# Designing a minibinder against the copper chaperone CopZ

The binder covered a surface of the copper chaperone CopZ made of two neighboring patches. One was a loop and helix start bearing serine, cysteine and histidine; the other was an acidic helix end and the tyrosine-containing loop after it.

Target sequence: MEKAILKVEGMSCSHCEKAVKNAAGSIDGVKSVEVDLSAKTVTVEYDPNAASLDAICDAIEDQGYDVERP

Starting binder, 94 residues: PSKEEQFVSAARRLKEETIRHMEKIKKSPRAEKLAYLLIQLIDWFLETRDENAVPGIIFAIMKLREALEKAGLSPEMQRILERTKKELERILNQ

Co-folded model of the target and the binder:
């Protein structure tokens, strides 16, 4: 399992949090997604053999948010 | 009108304009995704009156205008988006 902290712009309320959690969490191999609205971060725990960080970031960007990729 | 009433009025008007321009917006897949994000945030705000949605609405406005500009689509909607963004920012700063 690997853990990544992603900076995501545009998240301001619980609706945004739910949308991002659902999008990132739908990627096979993602174990958990944690959103911090005040820090504007998304913390993902994932199996790097099953999921790529790029796919997780793509899923979040597909919702309309900007992700700073590490 | 109150701060909340000003937000509600601006949000309802923007949703109507976004729907009215949707056929042109849909010509860009990126703009289409942003229009749906914008409508979802507006609907959430109108239902819950959670003013924390307003910065997200402003973000979605900015991104949609940028996507339309990049695609060369709907100058009228671009102007509506920019005007509404300024209106919401003014209300936030009251």
């Amino acid at each position: 399992m690997e853990k990544a902290i992603l900076k995501v712009e545009g998240m301001s309320c619980s609706h945004c949090e739910k949308a991002v959690k659902n999008a990132a969490g739908s990627i096979d191999g993602v174990k958990s997604v944690e959103v911090d609205l005040s820090a504007k971060t998304v913390t993902v725990e994932y199996d790097p053999n099953a999921a790529s960080l790029d796919a997780i970031c793509d899923a979040i960007e597909d919702q309309g948010y900007d992700v700073e990729r590490p | 009108p109150s701060k909340e009433e000003q937000f509600v009025s601006a949000a309802r008007r923007l949703k109507e304009e976004t729907i009215r321009h949707m056929e042109k917006i849909k010509k860009s897949p990126r703009a289409e995704k942003l229009a749906y994000l914008l409508i979802q945030l507006i609907d959430w705000f109108l239902e819950t009156r959670d003013e924390n949605a307003v910065p997200g609405i402003i973000f979605a406005i900015m991104k949609l205008r940028e996507a339309l500009e990049k695609a060369g689509l709907s100058p009228e909607m671009q102007r509506i988006l920019e005007r509404t963004k300024k209106e919401l920012e003014r209300i936030l700063n009251q």

The structures and binding effects described here came from a structure prediction model, so they are plausible estimates and were never measured.

At the start, the binder's second helix placed Trp44 against target His15, Leu34 against Gly64, and Leu37 against Gly64 and Tyr65. Its Arg30 and Lys33 formed salt bridges with target Asp66 and Asp62, respectively. From the third helix, Asn52 and Gly56 made backbone hydrogen bonds to target Ser12, Phe59 lay against Glu9 and Gly10, and Lys63 paired with Asp66. Each mutant was built from, and compared with, the best design so far, called the current lead. All mutations were in the binder.

1. N52D with F59L was predicted to diminish binding sharply. The model could not place this mutant reliably on the target. Aspartate added a charge beside target Ser12, while leucine removed the ring that had covered target Glu9 and Gly10. Either could have been responsible, and the starting design remained the current lead.

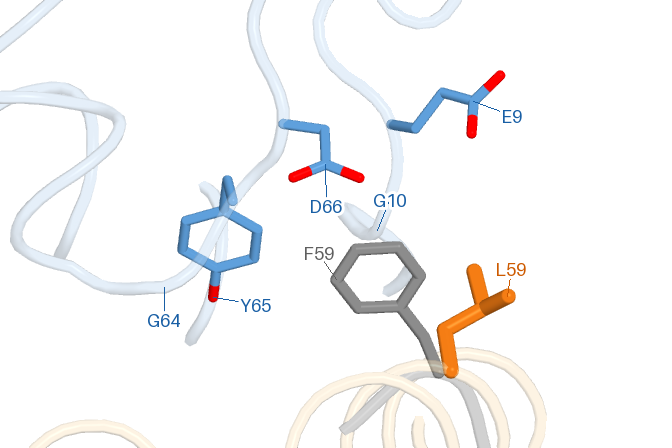
F59L overlaid on the earlier pose near target Glu9, Gly10 and Tyr65, with the old side chain gray, the new one orange and target residues blue. The close-ups each come from a single predicted structure, whose polar contacts are dashed; the description keeps to bonds found in a majority of the models.

2. Q6R with W44F outperformed the current lead in silico and replaced it. Binder position 6 had no lasting target contact as either residue. Phe44 kept tryptophan's contact with target His15 and added Cys13, while binder Leu41 also settled against His15. The smaller ring may have fitted this patch more closely, although its effect was not separated from that of Q6R.

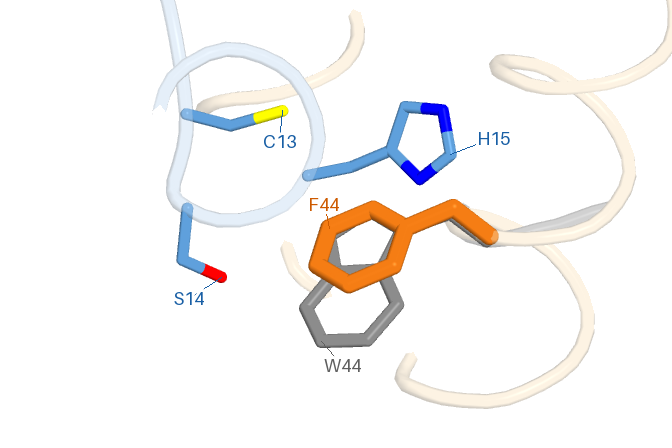
W44F beside target Cys13, Ser14 and His15.

3. For L41E with P55Q, predicted affinity was much lower, and the pair was dropped. No dependable bound structure emerged. Binder Leu41 had rested on target His15, and Pro55 had grazed Ser12. Putting a carboxylate into a nonpolar contact could have been costly, but so could replacing the rigid proline.

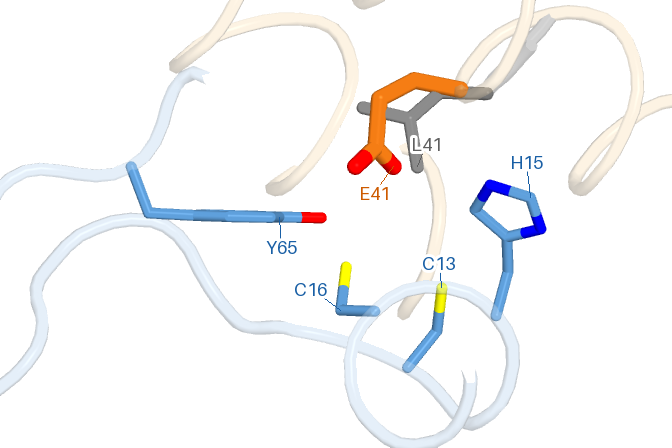
L41E overlaid on the earlier pose near target Cys13, His15, Cys16 and Tyr65.

4. P55T alone underperformed in silico and was set aside. Its position on the target was uncertain. Binder Pro55 had only brushed target Ser12, so lost contact explained little. Proline restricts the backbone and may have helped shape this part of the third helix, which would also fit the result with glutamine.

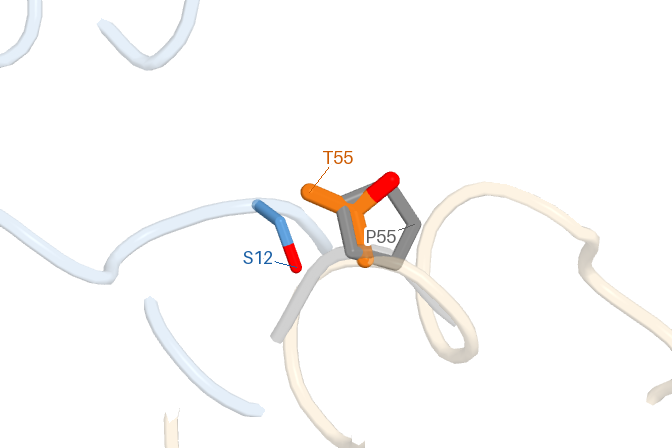
P55T next to target Ser12.

5. A53W was computed to be highly unfavorable and was not kept. Binder Ala53 had lightly touched target Ser12 and Cys13, and the mutant had no reliable docking arrangement. There was probably too little room for an indole: a light contact does not necessarily mean that there is space to fill.

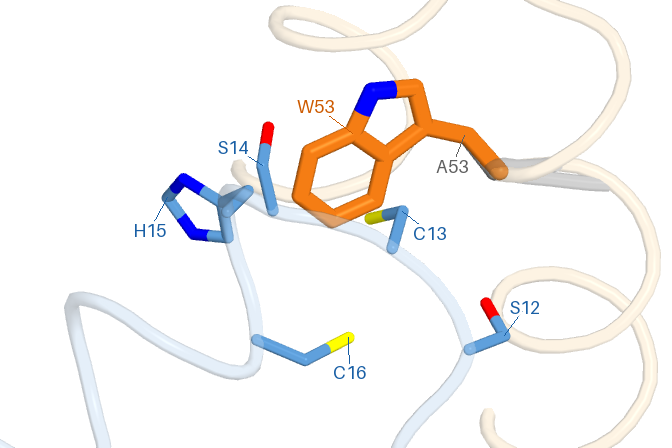
A53W overlaid on the earlier pose near target Ser12, Cys13 and His15.

6. A53P with G56V underperformed by a wide margin in silico, leaving the current lead in place. The model found no convincing complex. Proline could have distorted the binder's helix beside target Cys13, and branched valine could have crowded the backbone hydrogen bond from binder position 56 to target Ser12.

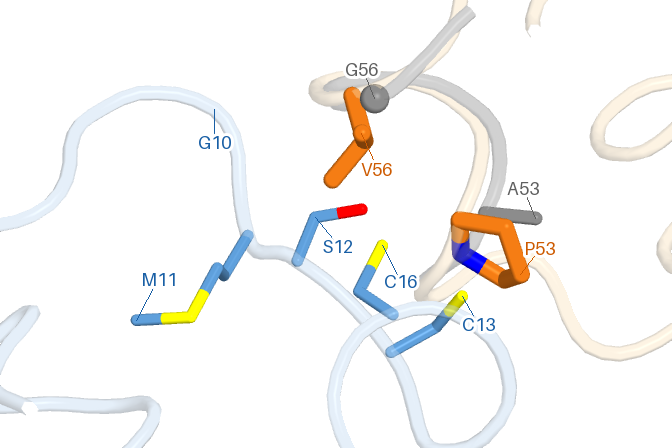
G56V and A53P overlaid on the earlier pose near target Gly10, Ser12 and Cys13.

7. L37I with G56K was expected to reduce affinity greatly and was discarded. Again the binding arrangement was unresolved. Isoleucine changed the shape of the side chain lying on target Gly64 and Tyr65, while lysine brought length and charge to the close approach at target Ser12. The two effects could not be disentangled.

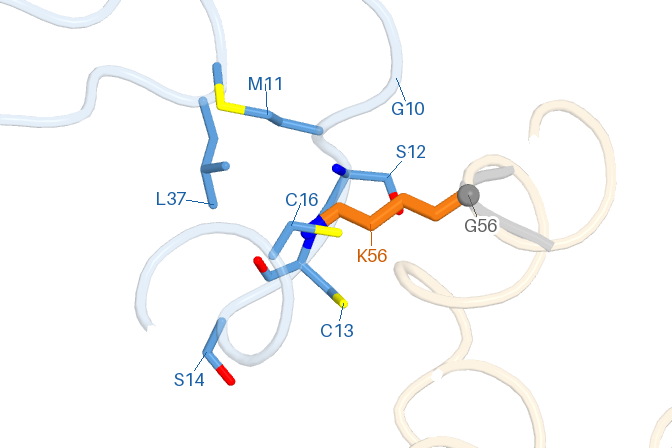
G56K overlaid on the earlier pose near target Ser12, Cys16 and the target's own Leu37.

8. With L41E and D50Y, predicted affinity was far lower, so neither was retained. The binder could not be positioned with confidence. Its loop residue Asp50 had made only glancing contact with target Cys13. Both mutants carrying Glu41 had now fared badly, suggesting that a charge suited the contact with target His15 poorly, though each had carried a second mutation.

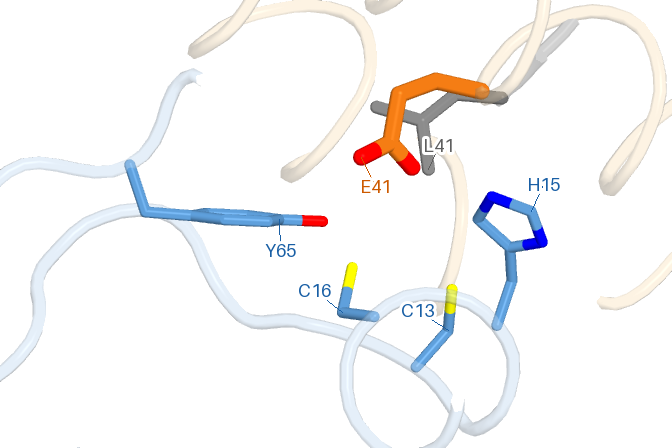
L41E overlaid on the earlier pose beside target His15, with Cys13, Cys16 and Tyr65.

9. L37W was predicted to boost binding and became the current lead. Like leucine, Trp37 lay against target Gly64 and Tyr65, but it also formed a hydrogen bond to Tyr65. Binder Leu34 lost its contact with Gly64. The broad ring and added polar interaction plausibly outweighed that loss.

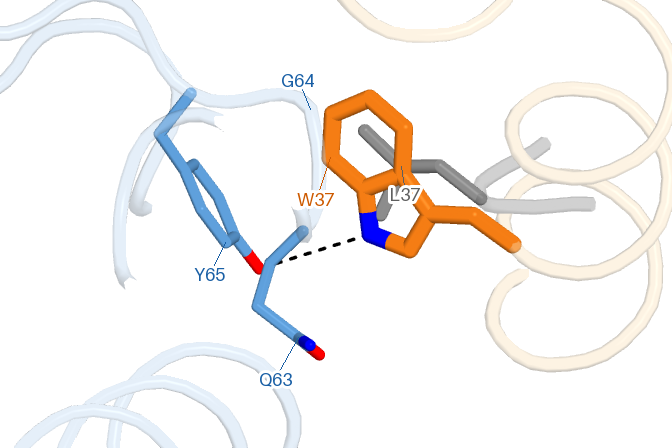
L37W beside target Gln63, Gly64 and Tyr65.

10. G56A was computed to be favorable and was carried forward. The backbone hydrogen bond to target Ser12 persisted, and no new contact accounted for the gain. Alanine generally stabilizes a helix better than glycine, and its methyl group was presumably small enough for a site where valine and lysine may have been too bulky.

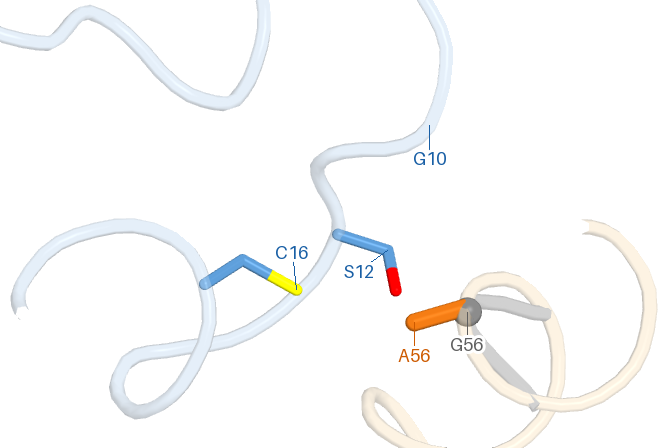
G56A near target Gly10, Ser12 and Cys16.

11. R30A was predicted to diminish binding markedly and was rejected. In the current lead, binder Arg30 hydrogen-bonded to the backbone of target Glu61 and Asp62, whereas alanine made no persistent contact. Binder Lys33 also lost its packing and salt bridge with Asp62. Backbone carbonyls at a helix end are good partners for arginine, which seemed to anchor this whole edge of the interface.

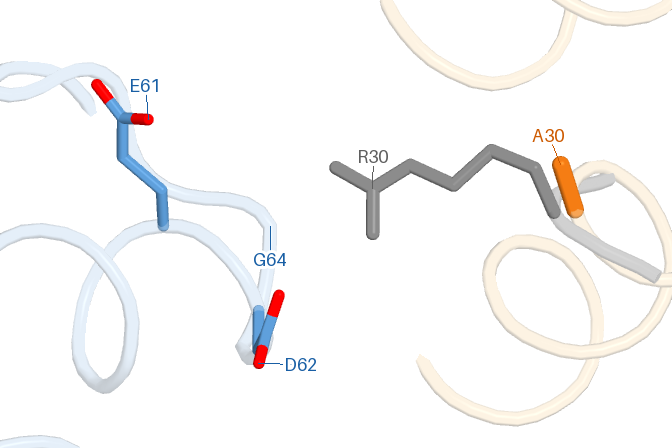
R30A near target Glu61, Asp62 and Gly64.

12. Predicted affinity was much lower for L41I, and leucine stayed. Binder Leu41 had packed against target His15, but isoleucine scarcely reached it. The two residues are equal in size and both nonpolar, so shape probably mattered: isoleucine branches nearer the backbone and presents a different surface.

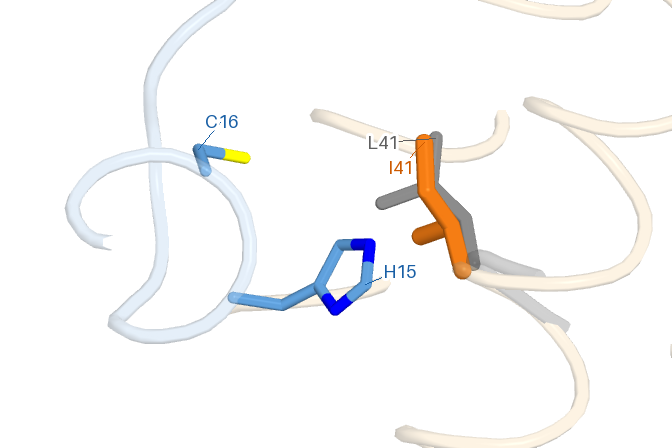
L41I beside target His15 and Cys16.

13. Q40E with A60K was expected to enhance affinity, and this mutant became the current lead. Binder position 40 only skimmed target His15, before and after. Lys60, unlike alanine, reached the target and hydrogen-bonded to the backbone of Gln63. Binder Trp37 shifted its packing from target Gly64 and Tyr65 to Gln63, binder Phe59 gained Tyr65, and binder Lys33 stopped packing on Asp62. The new hydrogen bond was a likely contributor, but this pair did not isolate it.

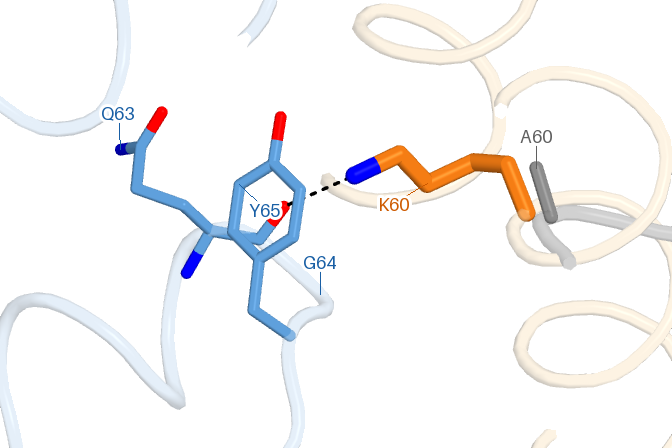
A60K near target Gln63, Gly64 and Tyr65.

14. K33R left predicted affinity essentially unchanged and was not adopted. Arginine preserved the salt bridge with target Asp62 and added some packing against it. Either positive side chain apparently served here.

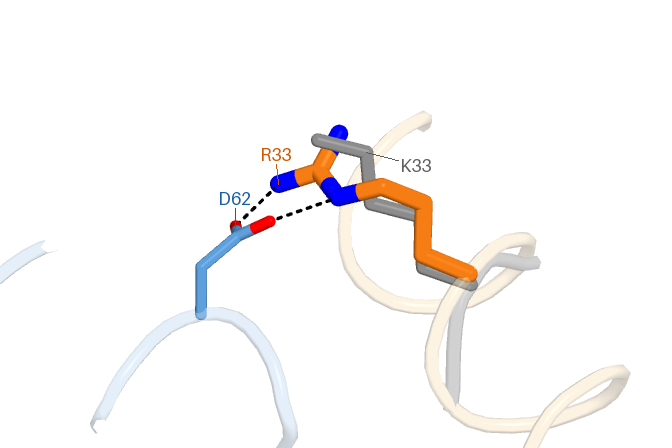
K33R next to target Asp62.

15. K60G underperformed severely in silico, so lysine was retained. Glycine lost the hydrogen bond to the backbone of target Gln63 and made no stable contact of its own. This supported a real role for binder Lys60 in the model, although glycine may also have loosened the helix.

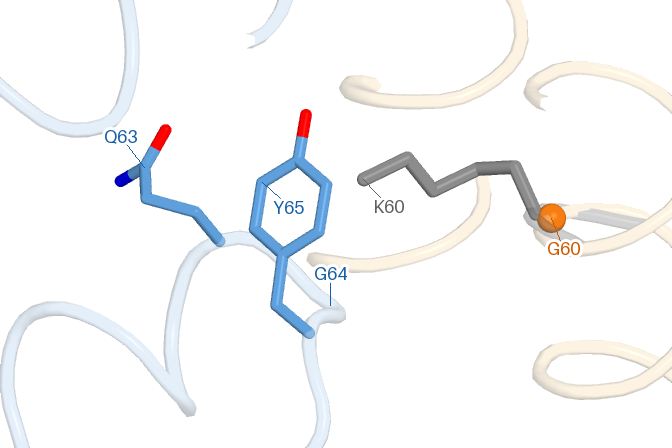
K60G near target Gln63, Gly64 and Tyr65.

16. E40D with N52A was computed to be roughly neutral, and the current lead stood. Binder Asp40 formed a hydrogen bond to target His15, which glutamate had hardly touched, and binder Lys33 regained packing on Asp62. Ala52 kept both of asparagine's interactions, the backbone hydrogen bond to target Ser12 and packing on Cys13. The asparagine amide thus seemed dispensable, unless opposing effects cancelled.

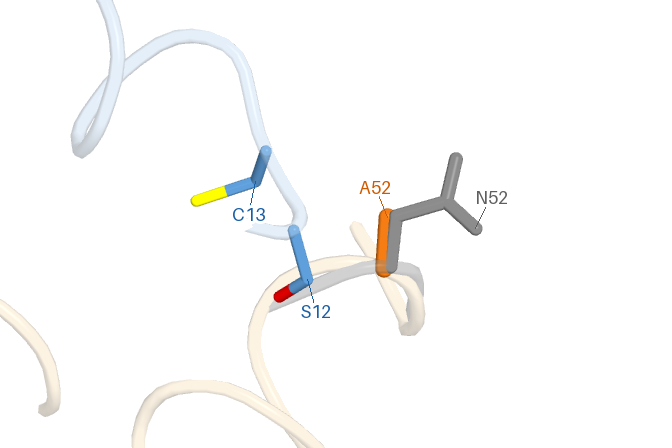
N52A beside target Ser12 and Cys13.

17. M22L with W37L was predicted to boost binding and took over as the current lead. Binder position 22 had no regular target contact in either form. Leu37 rested on target Gln63 as tryptophan had, and binder Lys60 gained packing on Gly64. Tryptophan's earlier advantage may have lapsed once its packing shifted away from Tyr65, but M22L could also have helped through the binder's fold.

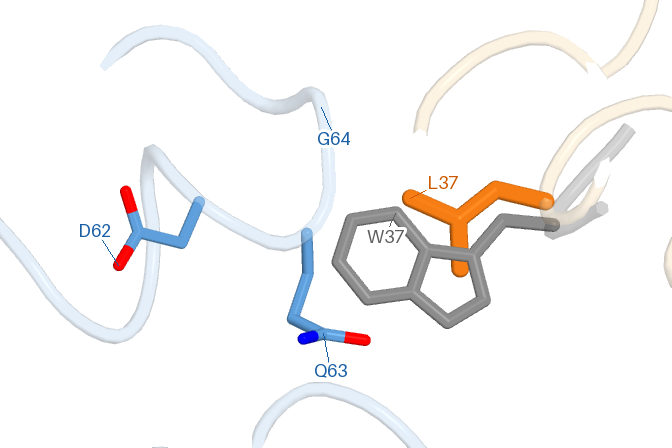
W37L near target Asp62, Gln63 and Gly64.

18. L37H with A56L was computed to be strongly unfavorable and was dropped. No trustworthy complex was obtained. Histidine put a polar ring where binder Leu37 had met target Gln63, and leucine added bulk beside target Ser12. Crowding at position 56 would fit the valine and lysine mutants too, though none of these substitutions was tested alone.

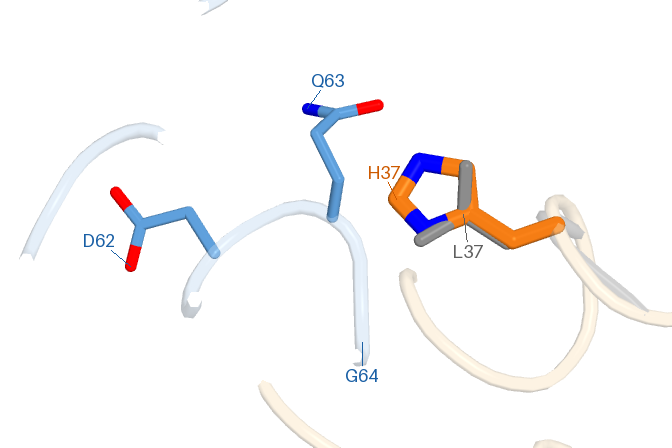
L37H overlaid on the earlier pose near target Asp62, Gln63 and Gly64.

Mutant 17 was the best design overall. It carried Q6R, M22L, Q40E, W44F, G56A and A60K, with position 37 back at leucine. It far outperformed the starting design in silico, and its interface was predicted with confidence.

Final binder: PSKEERFVSAARRLKEETIRHLEKIKKSPRAEKLAYLLIELIDFFLETRDENAVPAIIFKIMKLREALEKAGLSPEMQRILERTKKELERILNQ

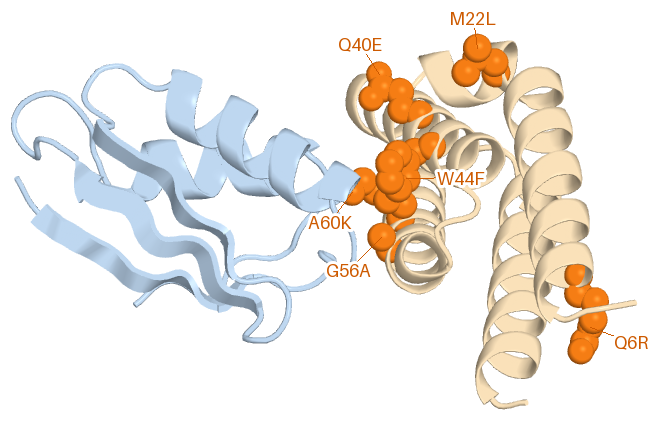
The final complex, with the target pale blue, the binder pale orange and side chains that differ from the start shown as orange spheres.

Around target Ser12, Cys13 and His15, the predictions favored a close, largely nonpolar fit. Binder Leu41 and Phe44 covered His15, with leucine clearly preferred to isoleucine. Compact Ala53, Pro55 and Ala56 lay along the Ser12 and Cys13 loop, and positions 52 and 56 made backbone hydrogen bonds to Ser12, with asparagine or alanine apparently acceptable at 52.

At the acidic patch, the predictions favored long, positive side chains: binder Arg30 for the backbone of target Glu61 and Asp62, Lys60 for the backbone of Gln63, and Lys63, which was never varied, for Asp66. Binder Phe59 spanned both patches, contacting target Glu9, Gly10, Tyr65 and Asp66. Position 37 accommodated leucine or tryptophan, with the preference seemingly dependent on its surroundings.

The predictions argued against shortening binder Arg30 or Lys60, replacing Leu41 or Pro55, and adding bulk at position 53. On the weaker evidence of paired mutations, they also discouraged a negative charge at position 41 and anything larger than alanine at position 56.